# The interface of a minibinder with an archaeal nucleotidyltransferase domain

A proline at the beginning of a helix marks the centre of the binding site on this target, a nucleotidyltransferase domain-containing protein from a Nanoarchaeales archaeon. Aromatic and aliphatic side chains surround it, bordered by loops and charged residues. The binder is a helical protein of 63 residues. All structures and effects on binding described here are computed rather than measured, and they may be mistaken.

Target sequence: MENLLTKYSKIIEELKTKKQIDSIILFGSYSTNSQKPNSDLDISIIFKPNSTQTQIDNILSYATEEFDLSDFENLPIPLQYKIVTSGTILKNKELINNIKFKIKHQYIDFLPYLKRSAKNRGIPLNIAL

Starting binder sequence: MSKKFKKIWKEVEKILKKKGKGKYAKKLTEKEQEILASIMLVIYDDFPDMSIEEAAKKVASLI

Modelled complex:
Amino acid sequence: MENLLTKYSKIIEELKTKKQIDSIILFGSYSTNSQKPNSDLDISIIFKPNSTQTQIDNILSYATEEFDLSDFENLPIPLQYKIVTSGTILKNKELINNIKFKIKHQYIDFLPYLKRSAKNRGIPLNIAL
Amino acid sequence: MSKKFKKIWKEVEKILKKKGKGKYAKKLTEKEQEILASIMLVIYDDFPDMSIEEAAKKVASLI
């Protein structure tokens, strides 16, 4: 099985040059060097706040079936937290360090809200973190 | 990651039905399903590498 980091290295370097991209973070099994032959290459992108949806969609269209690109701001809070705390930062480590504590606070506040929302709809959630 | 979450959730639905909890699986939105799977990524470092069945058991235990 081909190493997807090597296969997509030129595309990743091209993405690093895009001005509308504030940060690029590798996460998942390739970030922890635990990838298996069927693992996807997981990359999340933080776009500049003034990016248009068209600009975002054009960048995300680089994705393939095995090369998974995501818009960080659209990811669920737990995944955002995991990415910024455990991911491999490919572009703009300083930005990630600056937002890390904001994301941590959002994650801590998230669980009570989720439990209350589910309870109001009669869905028991048993989350102990 | 989205494809894997969908596969995991299909297995979660089977597990919940066996436990008499199938009604809860239908009440959860796709976004909520993704959130629950994402929580497992925080708790279990090896969650991305778990089999679909093992991952689904972890997610199902939240319900």

In the starting model, the binder's third helix lays Ser38, Ile39 and Val42 against that proline, target Pro78. The second helix meets target Ile123, the fourth reaches target Asn126 and Ile127 along the same loop, and the binder's N-terminus lies by target Phe27 and Glu65.

## The N-terminus and the edge of the second helix

The first candidate, Met1Phe with Lys27His, scores below the starting design. Originally, binder Met1 rests on target Phe27 and binder Lys27 on target Ile123. Both flexible chains become rings, which may fit less easily, but the complex cannot be modelled reliably enough to tell.

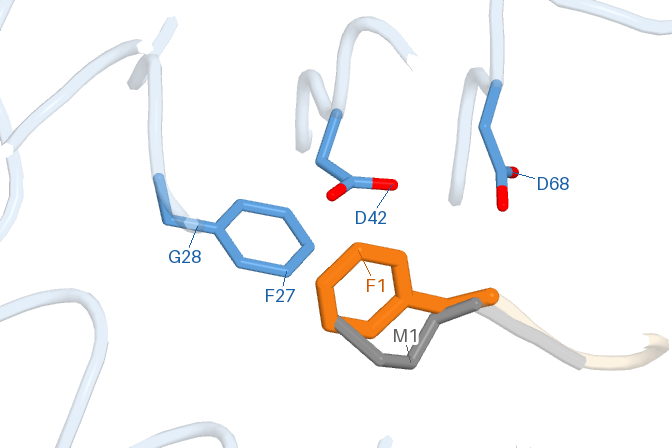
Met1Phe laid onto the earlier pose, with the old side chain gray, the new one orange, and target residues including Phe27 and Asp68 blue. In every panel, a dashed line is a polar contact in that particular model; the text counts only contacts that most of the models share.

Lys27Asp with Leu28Ile also gives a poorer predicted binder. Both original residues, in the second helix and the loop after it, lean on target Ile123. Aspartate lacks lysine's long hydrocarbon stem and might cover an isoleucine less well, although the new contacts are uncertain.

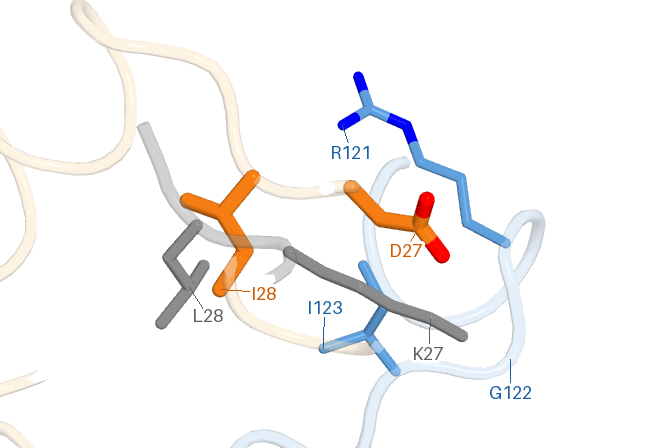
Lys27Asp and Leu28Ile beside target Arg121, Gly122 and Ile123.

## The third helix and its flanks

With Glu32Arg and Ile35Gly, predicted affinity decreases. In the starting third helix, Glu32 forms a salt bridge with target Arg121 and Ile35 lies against target Phe110. No dependable pose emerges, but placing like charges together and deleting a hydrophobic side chain are both plausible costs.

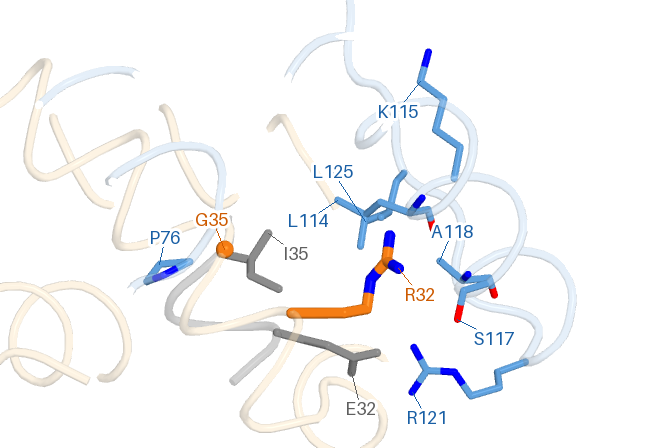
Glu32Arg and Ile35Gly overlaid on the earlier pose near target Leu114 and Arg121.

The pair Ile35Lys and Asp49Arg is disfavored by the calculation. It puts a charge where the binder meets target Phe110 and replaces the loop aspartate that hydrogen-bonds to target Ser34. Burying lysine could be costly, but the candidate's placement is unresolved and either mutation may be responsible.

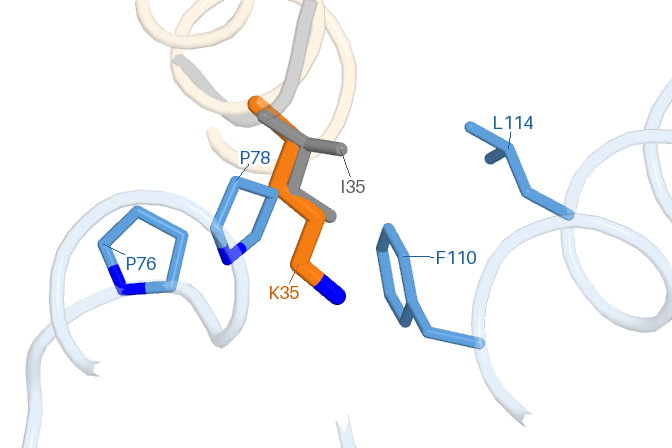
Ile35Lys overlaid on the earlier pose near target Pro78, Phe110 and Leu114.

A candidate combining Lys27Tyr, Glu34His and Ile63Val is expected to be a weaker binder. Before mutation, Lys27 touches target Ile123, Glu34 rests on target Pro76, and the terminal Ile63 only grazes target Pro124 and Leu125. Without a trustworthy model of the new complex, the contacts offer no explanation.

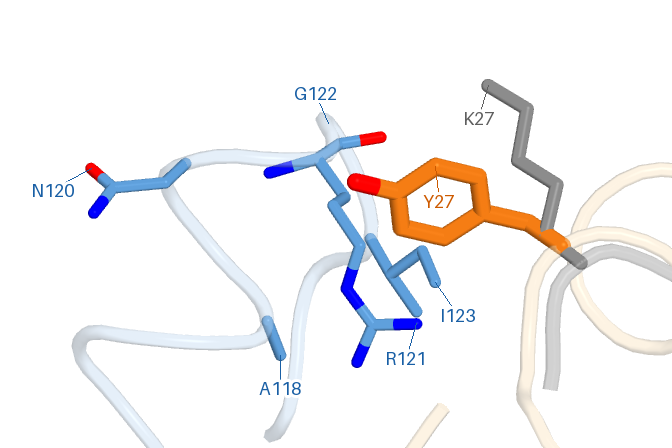
Lys27Tyr overlaid on the earlier pose beside target Arg121 and Ile123.

Lys27Ile alone scores below the starting design. A hydrophobic residue might seem a natural partner for target Ile123, yet the binder is no longer placed with confidence. Added hydrophobicity at this position appears insufficient, at least in the starting sequence.

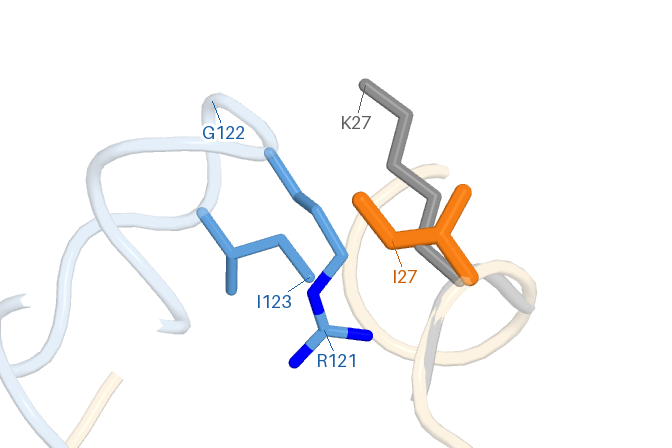
Lys27Ile overlaid on the earlier pose beside target Arg121, Gly122 and Ile123.

Predicted affinity also decreases with Ile39Trp and Val42Gln. Both original side chains cover target Pro78, and Val42 additionally meets target Tyr81 and Tyr107. The new arrangement is uncertain, but tryptophan may be too bulky for this central patch, or glutamine too polar.

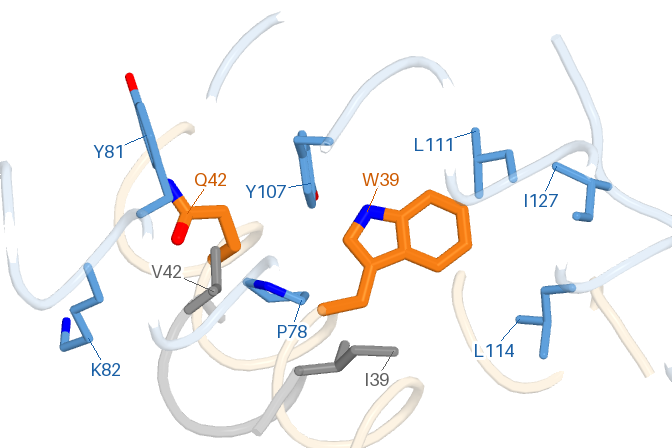
Ile39Trp and Val42Gln among target Pro78, Tyr81 and Tyr107.

## The target's C-terminal loop and the rim of the site

The single mutation Leu62Phe is favored by the calculation. This fourth-helix position keeps its backbone hydrogen bond with target Asn126, while its packing spreads from target Ile127 to Asn126, Ala128 and Leu129. The broader ring probably covers the target's tail more fully. Elsewhere, a salt bridge from binder Lys4 to target Asp68 appears as that from binder Lys3 to target Glu65 disappears. This candidate becomes the best design so far.

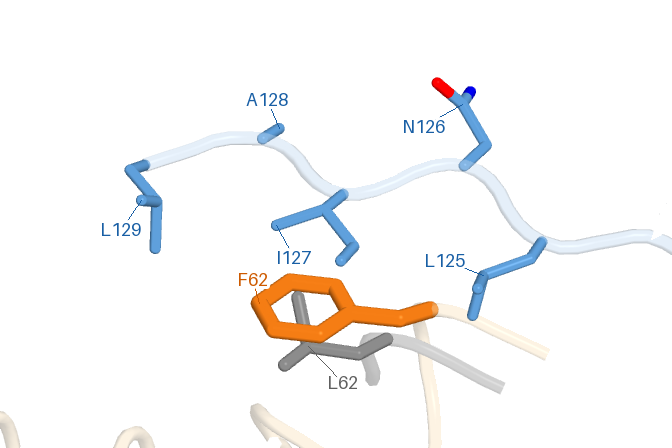
Leu62Phe beside the target segment from Leu125 to Leu129.

Adding Ser2Arg and Lys27Leu increases predicted affinity, and both are carried forward. In the first helix, Ser2 has no stable partner, whereas Arg2 hydrogen-bonds to the backbone of target Asn74 and touches target Leu75. Leu27 preserves the lysine's contact with target Ile123 and its backbone hydrogen bond to target Arg121. Arginine's longer reach is a plausible source of the gain, though its effect is not isolated.

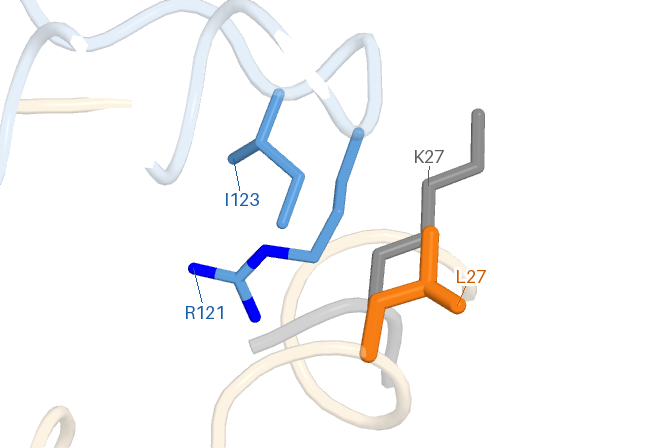
Lys27Leu beside target Arg121 and Ile123.

Together, Leu28Phe, Ile52Pro and Phe62Leu score below the best design so far. Binder position 28 still meets target Ile123, position 62 still meets target Asn126 and Ile127, and position 52 has no lasting contact either way. These contacts explain little. Proline could disturb the fourth helix, and the return to leucine undoes an earlier favorable change.

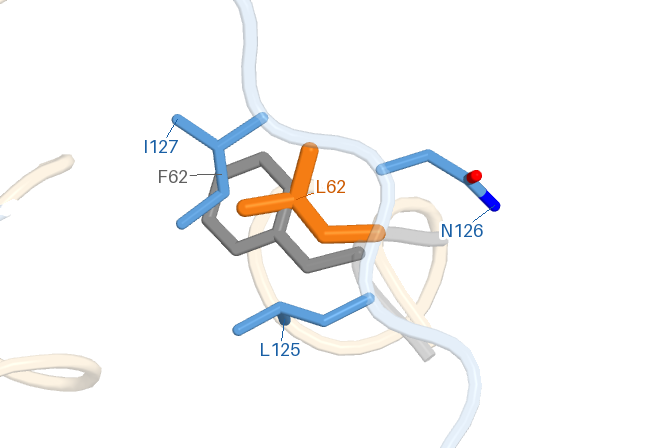
Phe62Leu beside target Leu125, Asn126 and Ile127.

Leu28Phe paired with Glu34Ile is expected to make a much weaker binder. The new side chains keep the old partners, target Ile123 and Pro76 respectively, while binder Arg2 loses its contact with target Leu75. So modest a rearrangement does not readily account for so large a drop.

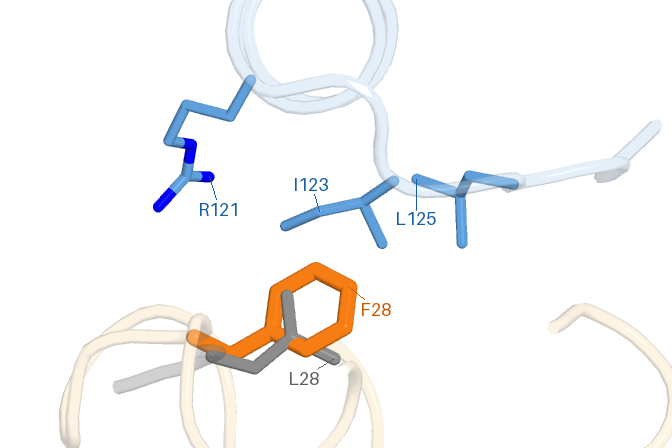
Leu28Phe near target Arg121, Ile123 and Leu125.

The calculation strongly disfavors Glu34His with Asp49Gly. Histidine only brushes target Pro76, against which the glutamate rests. Glycine makes a backbone hydrogen bond to target Lys36, which the aspartate scarcely reaches. Looser packing, a more flexible binder loop or the loss of negative charge could outweigh that new bond.

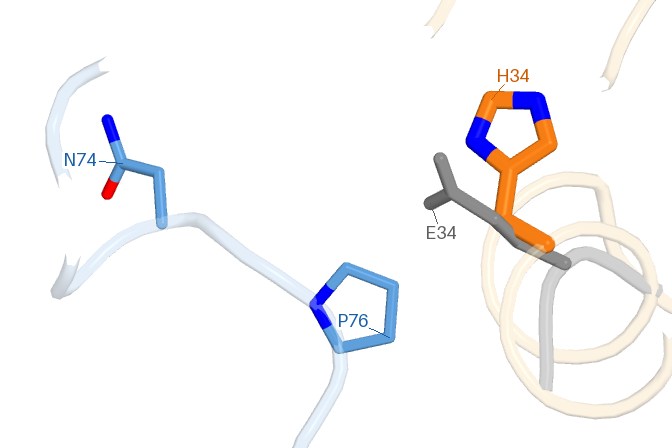
Glu34His near target Asn74 and Pro76.

## The target's helical face

Glu11Arg, Leu27Val and Leu41Tyr yield a better predicted binder, and all three are retained. On the third helix, Leu41 touches only target Leu79, while Tyr41 also reaches target Phe27 and Lys82. Val27 keeps the leucine's contacts and adds packing against target Arg121; position 11, in the first helix, remains without a steady partner. A salt bridge also forms between binder Asp45 and target Lys82. The tyrosine ring may fill space that leucine leaves open, but the gain belongs to the combination.

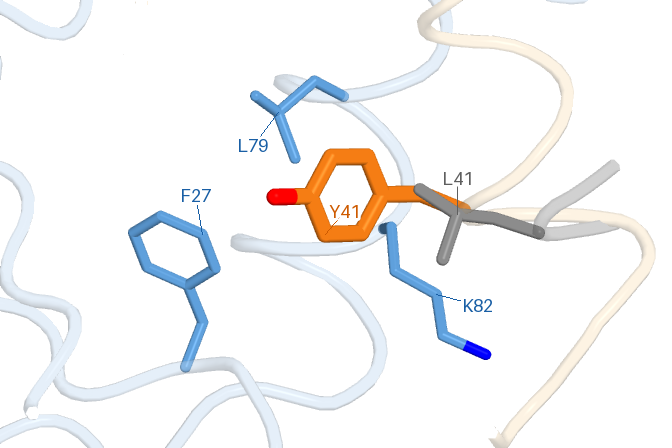
Leu41Tyr among target Phe27, Leu79 and Lys82.

With Val27Leu and Ile35Asn, predicted affinity decreases sharply. Leu27 gives up the packing against target Arg121, and Asn35 keeps target Phe110 but loses target Pro78. Because leucine at position 27 is tolerated in an earlier design, a polar amide on this hydrophobic surface is the likelier liability.

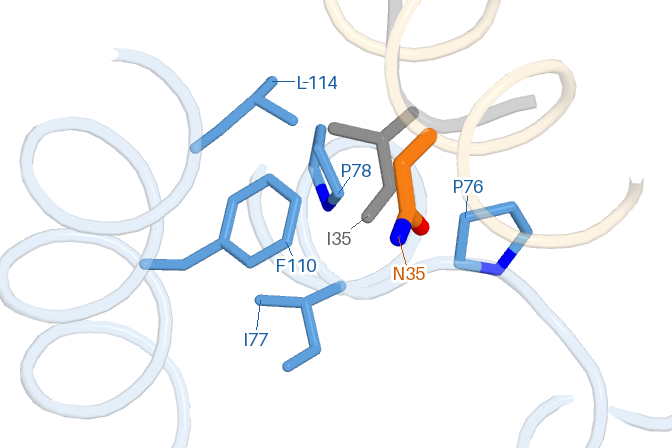
Ile35Asn near target Pro78, Phe110 and Leu114.

The candidate bearing Val27Leu, Glu32Leu and Glu34Ile scores far below the best design so far. Leu32 touches target Arg121 but cannot reproduce the glutamate's salt bridge, and binder position 27 loses both its hydrogen bond and its packing with that arginine. Ile34 sits more fully on target Pro76 than glutamate does, which apparently fails to compensate for the lost polar interactions.

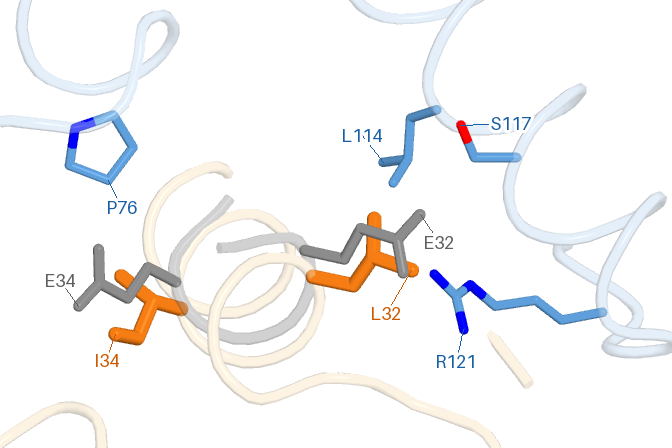
Glu32Leu and Glu34Ile with target Pro76, Leu114 and Arg121.

## The fourth helix and the target's tail

Ile43Tyr with Phe62Trp gives a much poorer predicted binder. Binder position 43 trades contact with target Leu129 for contact with target Ile127 and a hydrogen bond to the backbone of target Ala128. Trp62 keeps the phenylalanine's interactions and adds packing against target Asn126, but binder Ile39 loses target Ile127. The two larger rings may crowd the tail out of a better arrangement.

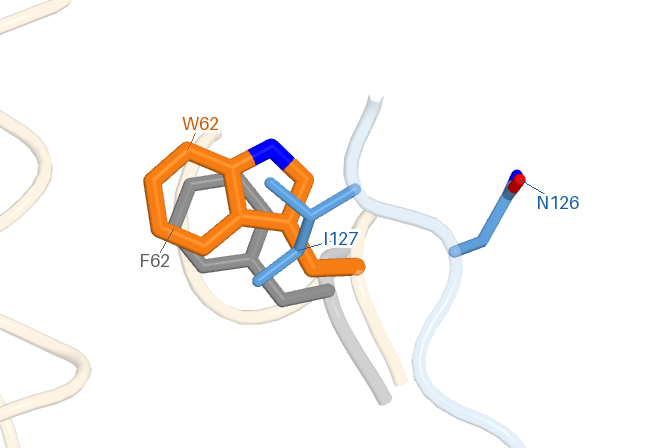
Phe62Trp beside target Asn126 and Ile127.

Arg2Asn and Phe62His are together heavily disfavored, and the calculation finds no reliable placement for this binder. Asparagine may be too short to reach the backbone of target Asn74 as arginine does, while histidine offers target Ile127 a smaller, more polar ring than phenylalanine.

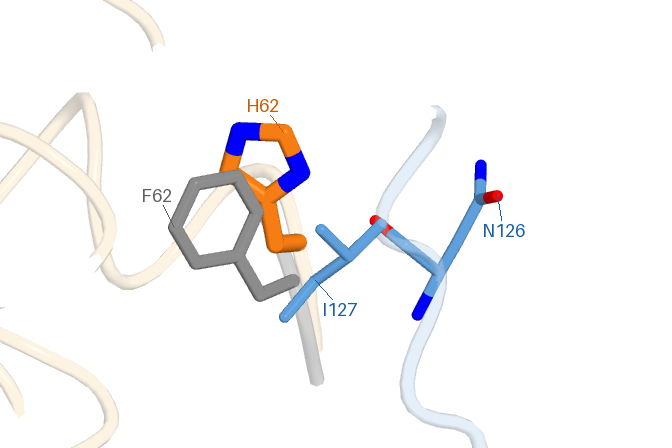
Phe62His beside target Asn126 and Ile127.

## The third helix and the loops on either side

Predicted affinity falls steeply with Ile35Asn and Asp45Ser. Asn35 again retains target Phe110 while losing target Pro78. In the following binder loop, Ser45 hardly reaches target Lys82, so the aspartate's salt bridge is gone. Binder Glu32 and Leu36 also lose contact with target Leu114, suggesting a cost in both packing and charge pairing.

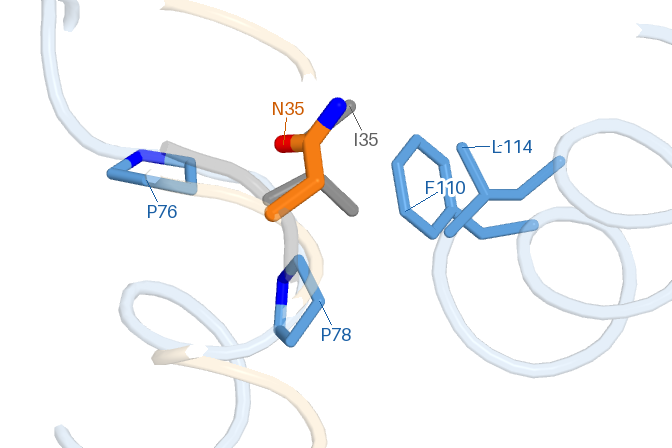
Ile35Asn with target Pro76, Pro78, Phe110 and Leu114.

The candidate with Leu28Ile and Asp49Glu is expected to be a stronger binder, and both mutations are kept. Glu49 preserves the aspartate's hydrogen bonds to target Ser29 and Ser39, while its packing shifts from Ser39 to target Ser29 and Lys36. Ile28 largely withdraws from target Ile123. Elsewhere, binder Lys3 regains its salt bridge with target Glu65, and binder Ile35 reaches target Leu114. Glutamate's extra methylene may suit the polar pocket, although neither mutation is tested alone.

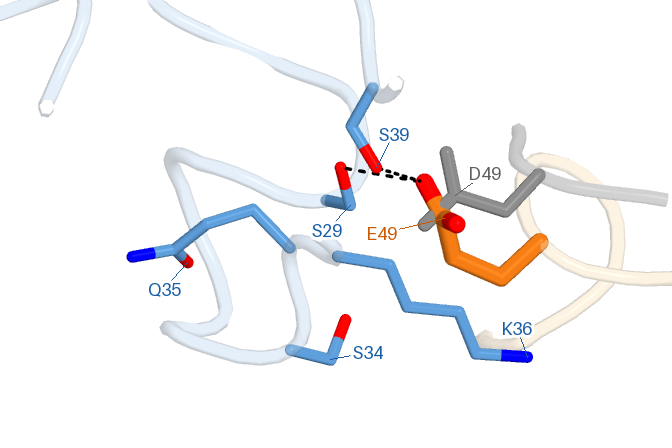
Asp49Glu among target Ser29, Lys36 and Ser39.

## The interface as a whole

This last candidate is the best overall. It scores far above the starting design, with a confidently predicted interface, and carries Ser2Arg, Glu11Arg, Lys27Val, Leu28Ile, Leu41Tyr, Asp49Glu and Leu62Phe.

Final binder sequence: MRKKFKKIWKRVEKILKKKGKGKYAKVITEKEQEILASIMYVIYDDFPEMSIEEAAKKVASFI

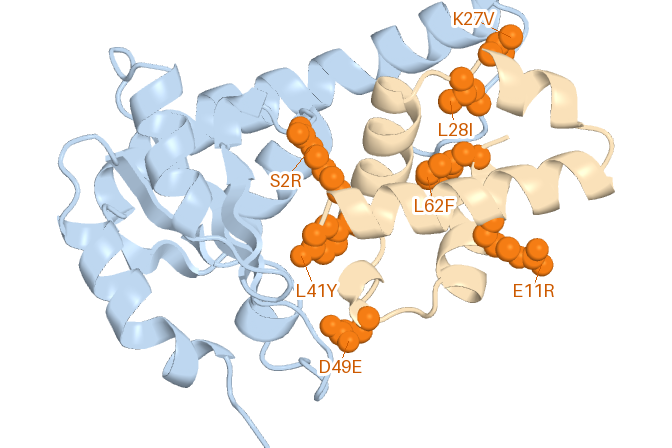
The final complex, with the target pale blue, the binder pale orange and the side chains that differ from the start as orange spheres.

The predictions favor a central helix with aliphatic side chains: binder Ile35 against target Phe110 and Leu114, and binder Ile39 and Val42 over target Pro78. Aromatic residues flank this core, with binder Tyr41 on target Leu79 and Lys82, and binder Phe62 on target Ile127 beside a backbone hydrogen bond to target Asn126. Phenylalanine at position 62 is the only improvement shown in isolation.

Around the core, the favored designs match the target's charges, pairing binder Glu32 with target Arg121 and binder Asp45 with target Lys82. They extend long polar side chains from binder Arg2 to the backbone of target Asn74 and from binder Glu49 to target Ser29 and Ser39. They also keep glutamate at binder position 34 and cover target Ile123 with binder Tyr24 and, in the best design, Val27.

The calculations discourage glycine or polar residues at binder position 35, loss of the acidic side chains at 32, 34, 45 and 49, extra bulk or polarity over target Pro78, phenylalanine at binder position 28, and tryptophan or histidine at 62. These cautions rest on combined mutations, so they are most persuasive where the pattern recurs, as it does for binder Glu34 and Ile35.